# Antibody Fv edits against the sulfur carrier protein ThiS

The target is the sulfur carrier protein ThiS from Cytophagales.

Target sequence: MTLFVNNEPLEAPQPPTLAATIELLALTPLRGLAVAVNDVVVARPDWPACQLREHDRLTIIRATQGG

Starting Fv, numbered sequentially along each chain: VH: EVQLQQSGPELVKPGASVKISCKTSGYTFTKYGIYWVKQSLGKSLEWIGGNFNFNGDFTYKQFFKGKATLTVDKSSSTAYMELRSLTSEDSAVYYCARNKNQFSRVLLFWGQGTSVTVSS VL: DIVMTQSQKFMSTSVGDRVSVTCKSSQNIDTDLAWYQQKPGQSPKALIYSAKYRASGVPDHFTGSGSGTDFTLTISNVQSADLAEYFCQQYYSDTPTFGGGTKLEIK

A model of the two together, with the target as the first chain:
């Protein structure tokens, strides 16, 4: 199952949840990250229950980064 | 292919300064951070500092503030670390490394290392 | 700083064996742990990240497990090419730290 993270292809983890995908990407720190699935923001408490599907688009930004 | 090519070995006297280069290729230099790691003989790896992404300020481990200065040159896709006021405690192999992605602190790509030997 | 402890500095094994390298953190780091392999005369190489995911090109006889404070790198069917030092690293905090390393010797 293929996902797109900031327009780059990624093979989905098992289980194919947003939380597992964040873990696979080794995103740290989670403080200040915003994540959207198909342009809809998913709040951090909802990541474990967020099921992903073939070709879902994930957008990741960090609001607290300089520049 | 992502590559990080470091400058050659340095043999220097106590009190001197050294500037190590890390020339990158195979990726968009401005999209990722560069980290620096120290490995003393018989010791573990120590994170010195880096930028989490290119547009962020450099962050240093407290011990290395005042010892190390990290800079980048966009036009040559090269990162630099200057170590000043060298002592025998600074003798080590120094690595540059690039993070896995712009939001990660996993060091996926490493330079070959630069040996610095401080001797009188 | 988060202290990462690898209690075994040296381990000796034989080709074909199964060996486990352990790493313990001074506080909960969830799964924010990487393993690096450093062969003699080489730079470190990322092996495992997020405690359990193999980096690209890493053989499947390397497996990672654990969460919280206790982590294990398991090398099944050890090969001569696995002669290396293995380091864990936490990236939970803004100041990454490494374990002291475990040198694997092949008899």
């Amino acid at each position: 199952m293929t996902l797109f993270v900031n327009n780059e292809p990624l093979e989905a983890p098992q289980p194919p949840t947003l939380a597992a995908t964040i873990e696979l990407l080794a995103l740290t720190p989670l403080r200040g990250l915003a994540v959207a699935v198909n342009d809809v923001v998913v709040a951090r408490p909802d990541w474990p229950a967020c099921q992903l599907r073939e070709h879902d688009r994930l957008t990741i930004i960090r609001a607290t980064q300089g520049g | 292919e992502v590559q990080l090519q470091q400058s050659g070995p340095e043999l220097v006297k106590p009190g001197a300064s050294v500037k190590i280069s890390c020339k990158t290729s195979g990726y968009t230099f401005t999209k990722y951070g560069i980290y620096w790691v120290k490995q003393s003989l018989g010791k573990s790896l120590e994170w010195i500092g880096g930028n989490f992404n290119f547009n962020g300020d450099f962050t240093y481990k407290q011990f290395f503030k005042g010892k190390a200065t990290l800079t980048v040159d966009k036009s040559s896709s090269t990162a630099y670390m200057e170590l000043r006021s060298l002592t025998s405690e600074d003798s080590a192999v120094y690595y540059c490394a690039r993070n896995k992605n712009q939001f990660s602190r996993v060091l996926l790509f490493w330079g070959q290392g630069t040996s610095v030997t401080v001797s009188s | 700083d988060i202290v990462m402890t690898q209690s075994q500095k040296f381990m000796s094994t034989s080709v074909g064996d199964r060996v486990s390298v352990t790493c313990k953190s001074s506080q909960n780091i969830d799964t924010d742990l990487a393993w690096y392999q450093q062969k003699p005369g080489q730079s470190p190489k990322a092996l495992i990240y997020s405690a359990k995911y193999r980096a690209s090109g890493v053989p499947d006889h390397f497996t990672g497990s654990g969460s919280g404070t206790d982590f294990t790198l398991t090398i099944s069917n050890v090969q001569s090419a696995d002669l290396a030092e293995y380091f864990c690293q936490q990236y939970y905090s803004d100041t990454p730290t490494f374990g002291g390393g475990t040198k694997l010797e092949i008899k």

All structures and binding effects described here are computed, and none has been measured.

## Light Y49W

The first mutant changes Y to W at light position 49, a framework site resting against target L24. Predicted binding is about the same, and the starting design remains the parent. The tryptophan hydrogen-bonds to the target's L24 backbone and meets A26, without evident benefit.

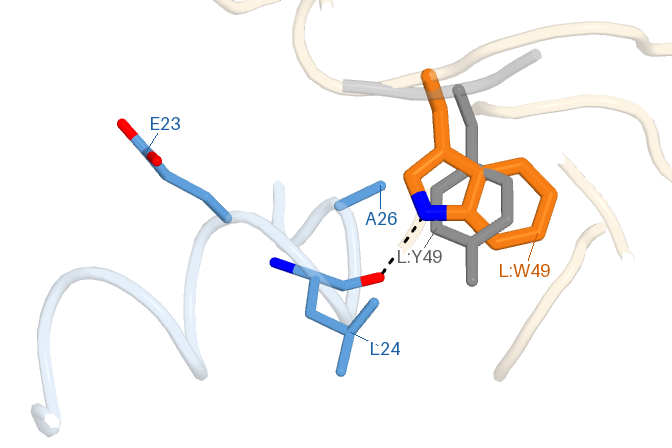
Light Y49W near target E23, L24 and A26, with the old side chain gray, the new one orange and target residues blue. Each close-up shows one of several predicted models, with close polar atoms joined by dashes; the text counts only contacts that most of the models share.

## Light Y91F

In CDR-L3, Y to F at position 91 alters a residue that contacts target A26 and T28 and hydrogen-bonds to T28 through its own backbone. The prediction hardly moves, so the parent stays. Phenylalanine keeps these contacts and light Y92 adds a backbone bond to T28, suggesting that the hydroxyl is dispensable.

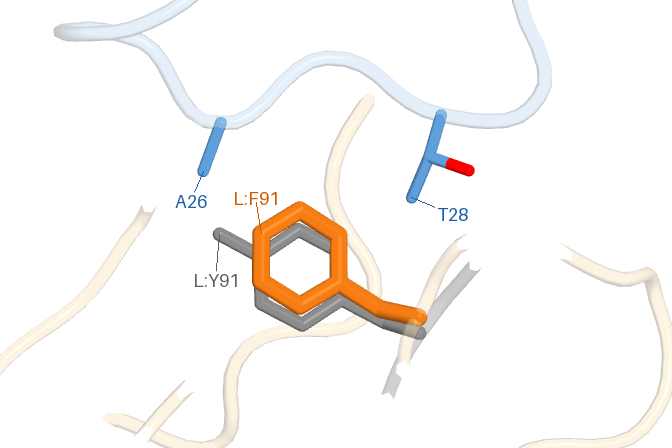
Light Y91F with target A26 and T28.

## Heavy S104D

The edit is S to D at heavy position 104 in CDR-H3, where serine lies against target A26 and hydrogen-bonds to its backbone. This is predicted to impair binding. The aspartate cannot be placed reliably, so its contacts are unknown, though losing the hydroxyl donor may matter.

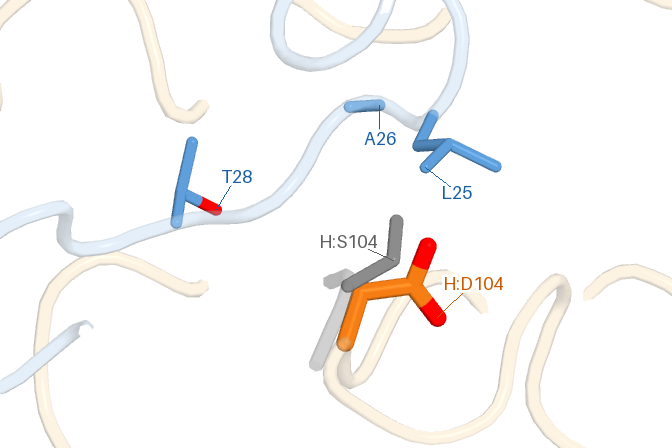
Heavy S104D with target L25, A26 and T28.

## Light D32S

In CDR-L1, D to S at position 32 replaces an aspartate that grazes target T28. The mutant comes out far ahead in the prediction and becomes the parent. Serine makes no persistent contact, but heavy F52 now meets the target's terminal G66 and G67, with a backbone hydrogen bond to G66. A smaller, neutral residue may let the target settle more favorably.

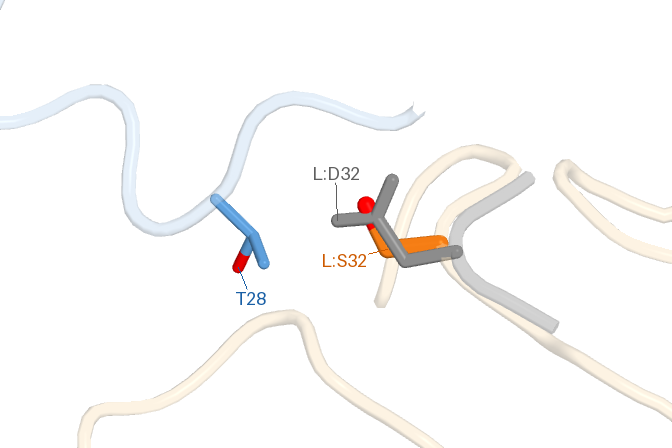
Light D32S beside target T28.

## Heavy D57V

Heavy D57 in CDR-H2 shares a backbone hydrogen bond with target G67. With D to V at position 57, the Fv is less likely to bind, by the model. Valine only brushes target Q65. Heavy R105 gains P29, but heavy F52 loses R62 and its bond to G66, and heavy S104 loses packing with A26. The branched side chain may disturb the loop holding the target's tail.

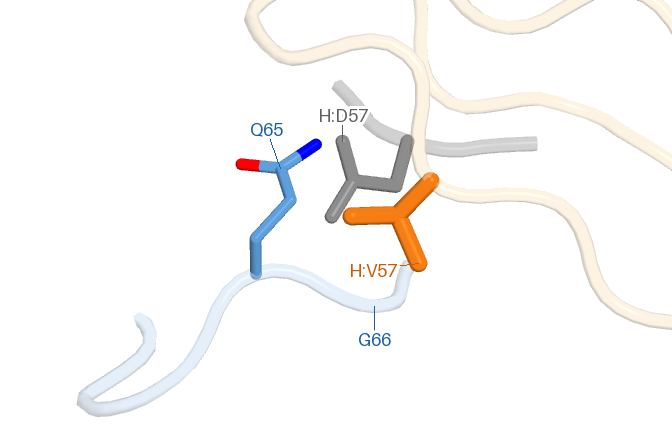
Heavy D57V with target Q65 and G66.

## Heavy D57E

D to E at heavy position 57 lengthens the same G67-bonded residue while keeping its charge. The mutant falls behind in the prediction. The backbone bond survives and heavy F52 gains target P29, so the contacts do not explain the loss. With valine also unfavorable, aspartate's particular shape may suit this loop.

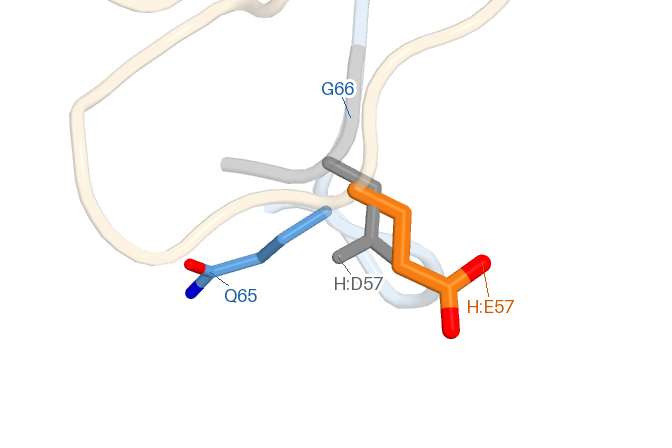
Heavy D57E with target Q65 and G66.

## Heavy R105P and light Y92W

This mutant combines R to P at heavy position 105 with Y to W at light position 92. The arginine hydrogen-bonds to the target's G67 backbone, while the tyrosine skims T28 and P29. Together they are predicted to impair binding severely. Proline rests on T28, tryptophan grazes P29 and R44, and heavy F52 loses G66 and G67. Proline lacks arginine's donors, which may release the tail, but neither edit is tested alone.

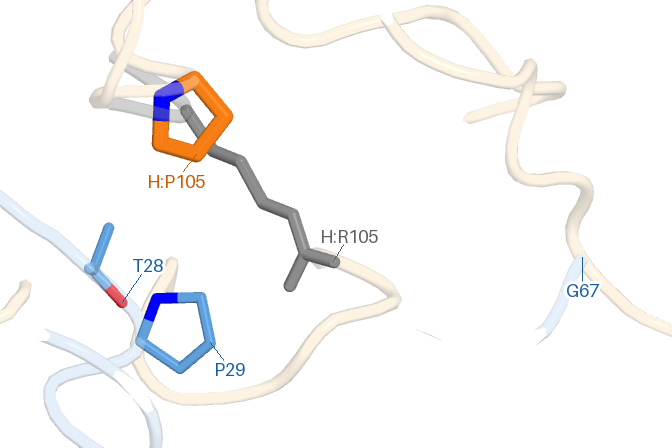
Heavy R105P with target T28, P29 and G67.

## Heavy K100F and S104G

The CDR-H3 edits are K to F at position 100, which contacts target L25 and A26, and S to G at position 104, which bonds to the A26 backbone. By the model, this mutant is much less likely to bind. Phenylalanine keeps only L25, and glycine scarcely reaches A26. Light S32 gains a hydrogen bond to T28, but heavy F52 loses G66 and G67. A weaker hold on A26 is a plausible cause, and either edit could contribute.

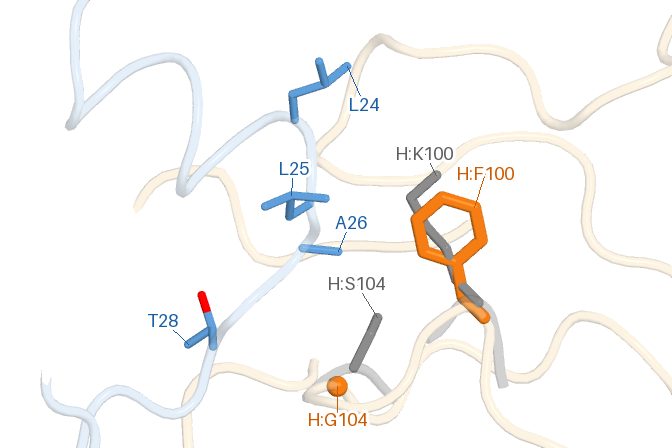
Heavy K100F and S104G with target L24, L25, A26 and T28.

## Light Y53V

In CDR-L2, Y to V at position 53 replaces a ring lying against the target helix at E23 and L24. Predicted binding drops sharply. Valine just brushes E23, and although light Y49 gains A26, heavy F52 loses G66 and G67. Valine is probably too short to cover the helix.

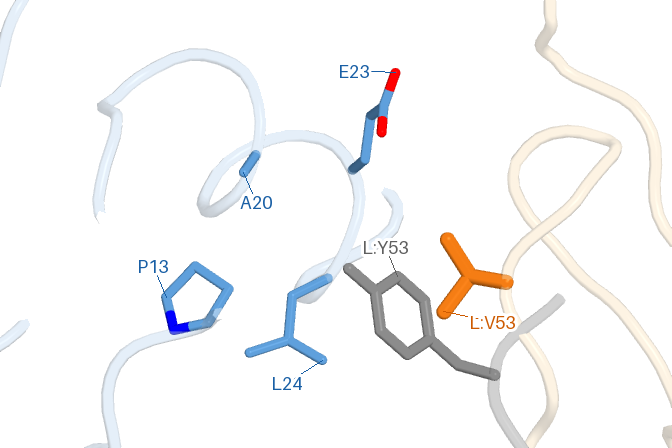
Light Y53V with target P13, A20, E23 and L24.

## Heavy G50L and G56I

G to L at heavy position 50 accompanies G to I at position 56. These CDR-H2 glycines lightly touch target G67 and G66, respectively. The pair comes out far behind in the prediction. Neither new side chain holds a target contact, and heavy F52 loses R62 and G66. Bulk at either site may crowd out the tail or reshape the loop.

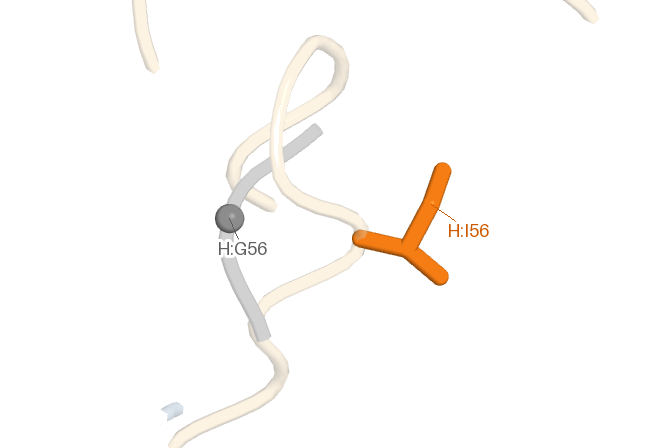
Heavy G56I, with the old binder laid onto the new pose and no target residue close enough to draw.

## Heavy Q102E and light Y91H

Q to E at heavy position 102, which grazes target N6, is paired with Y to H at light position 91, which contacts A26 and T28. The combination is predicted to improve binding and becomes the parent. Glutamate has no lasting contact, while histidine keeps the backbone bond to T28 and adds a side-chain bond. Heavy F52 and R105 gain P29, and R105 replaces heavy F103 in bonding to the T28 backbone. The F52 bond to G66 and heavy S104's packing with A26 are lost. Better polar pairing around T28 may help, though the edits' shares cannot be separated.

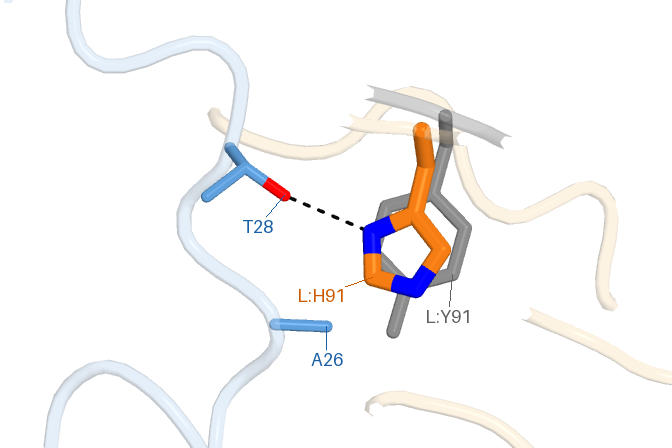
Light Y91H with target A26 and T28.

## Heavy K100L and light H91Y

Here K to L at heavy position 100 comes with H back to Y at light position 91. Lysine contacts target L25 and A26, and histidine hydrogen-bonds to T28. The model rates binding less likely. Leucine makes only glancing contact, and tyrosine regains A26 but lacks the side-chain bond. Heavy S104 packs with A26 again, while heavy F103 loses L33 and I61 and heavy F52 loses P29. Either edit may loosen the fit of CDR-H3.

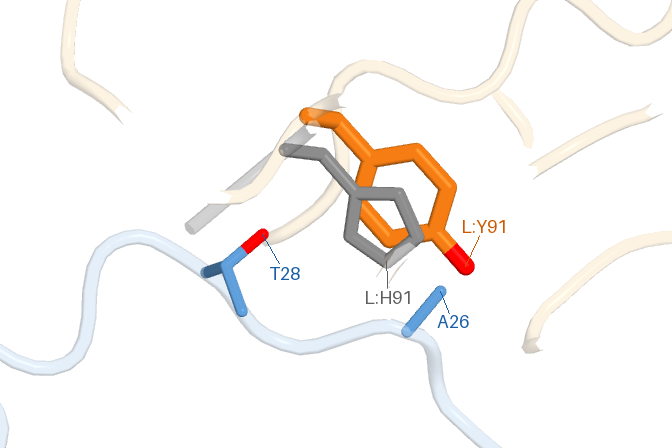
Light H91Y with target A26 and T28.

## Light Y49W with S32, H91 and heavy E102

Y to W at light position 49 returns in the current parent, where tyrosine already bonds to the target's L24 backbone and meets A26. This time the mutant comes out ahead in the prediction and is carried forward. Its contacts are unchanged and leave the gain unexplained. The larger ring may fit better only after the intervening edits.

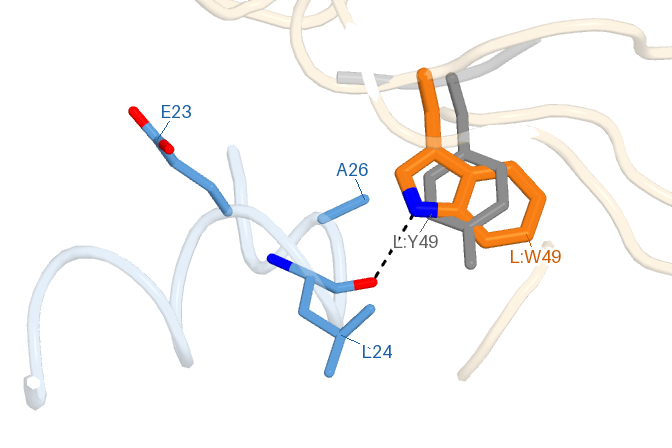
Light Y49W with target E23, L24 and A26.

## Heavy V106H

In CDR-H3, V to H at position 106 replaces a residue at the fringe of target A26. A large loss of binding is predicted. Histidine remains marginal there. Heavy S104 and light H91 gain packing with A26, and light K52 forms a salt bridge with E23, but heavy K100 loses A26, heavy F52 loses R62 and heavy D57 loses its bond to G67. The larger polar ring may shift the neighboring loops.

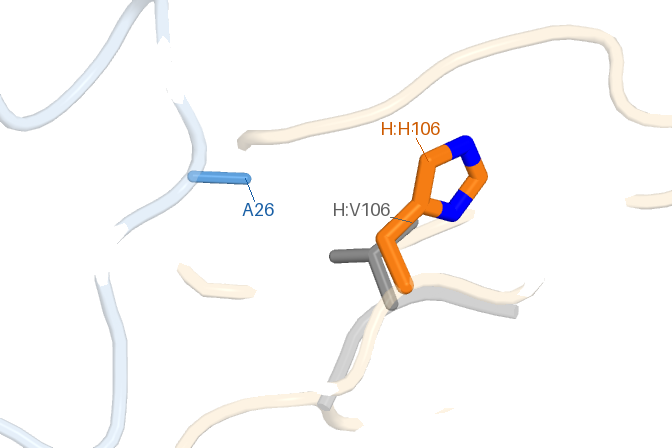
Heavy V106H beside target A26.

## Light S32N

S to N at light position 32 alters a serine that now rests against target T28. This is predicted to impair binding greatly. Asparagine still meets T28 and light H91 gains A26, but heavy D57 and T59 lose their bonds to G67, and light T31 loses packing with E23. Since aspartate also trails serine in the prediction, size probably matters more than charge.

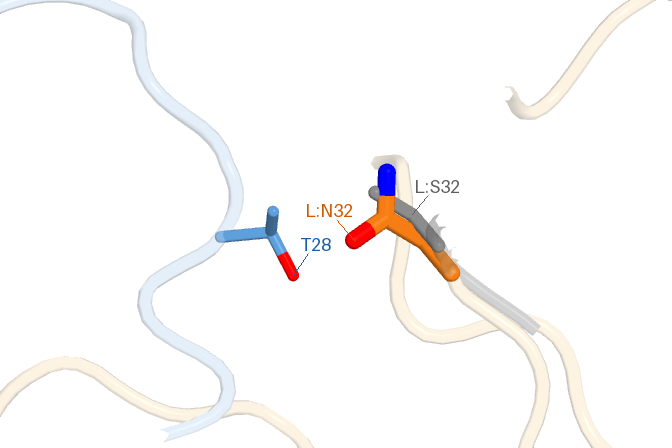
Light S32N beside target T28.

## Heavy S104G

S to G at heavy position 104, now alone, edits the serine bonded to the target's A26 backbone. The mutant lands far behind in the prediction. Glycine only skims A26 and T28, and although light S32 gains a bond to T28, heavy D57 and T59 lose theirs to G67. Both glycine and aspartate lack serine's hydroxyl, which probably anchors the loop.

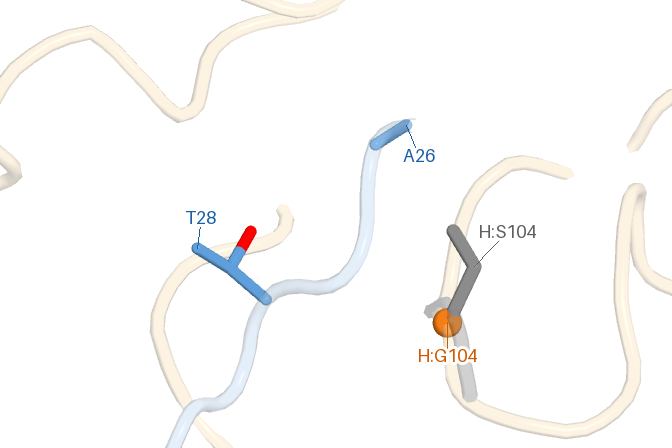
Heavy S104G with target A26 and T28.

## What the predictions favor

The best design carries light D32S, Y49W and Y91H with heavy Q102E. It is predicted to bind far better than the start, with a confidently modelled interface.

Final sequence: VH: EVQLQQSGPELVKPGASVKISCKTSGYTFTKYGIYWVKQSLGKSLEWIGGNFNFNGDFTYKQFFKGKATLTVDKSSSTAYMELRSLTSEDSAVYYCARNKNEFSRVLLFWGQGTSVTVSS VL: DIVMTQSQKFMSTSVGDRVSVTCKSSQNIDTSLAWYQQKPGQSPKALIWSAKYRASGVPDHFTGSGSGTDFTLTISNVQSADLAEYFCQQHYSDTPTFGGGTKLEIK

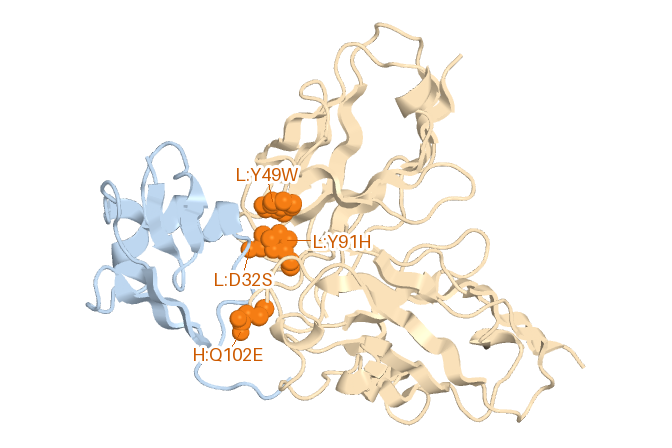
The final complex, with the target pale blue, the binder pale orange and side chains differing from the start as orange spheres.

The predictions favor aromatic cover for the target helix at E23 and L24, supplied by light Y53 and W49, with light T31 and S50 adding hydrogen bonds. The following loop, L25 to P29, suits hydrogen-bond partners: heavy N101, S104 and R105 and light H91. Heavy K100 lies along L25 and A26, and a small serine at light position 32 fits beside T28.

Heavy F103, never edited, covers target L27, L33 and I60 to R62, while heavy F52 meets P29 and R62. Heavy D57 and T59 hold the terminal G67, and salt bridges join heavy K31 to target E8 and light D94 to target R31.

The predictions disfavor enlarging light S32 or heavy V106, shortening light Y53, and replacing heavy S104 or D57. Bulk at heavy G50 and G56, proline at heavy 105 and hydrophobic replacements of heavy K100 also warrant caution, although they appear only in paired edits. Many of the largest predicted losses coincide with a looser hold on the target's tail, even when the edit lies elsewhere.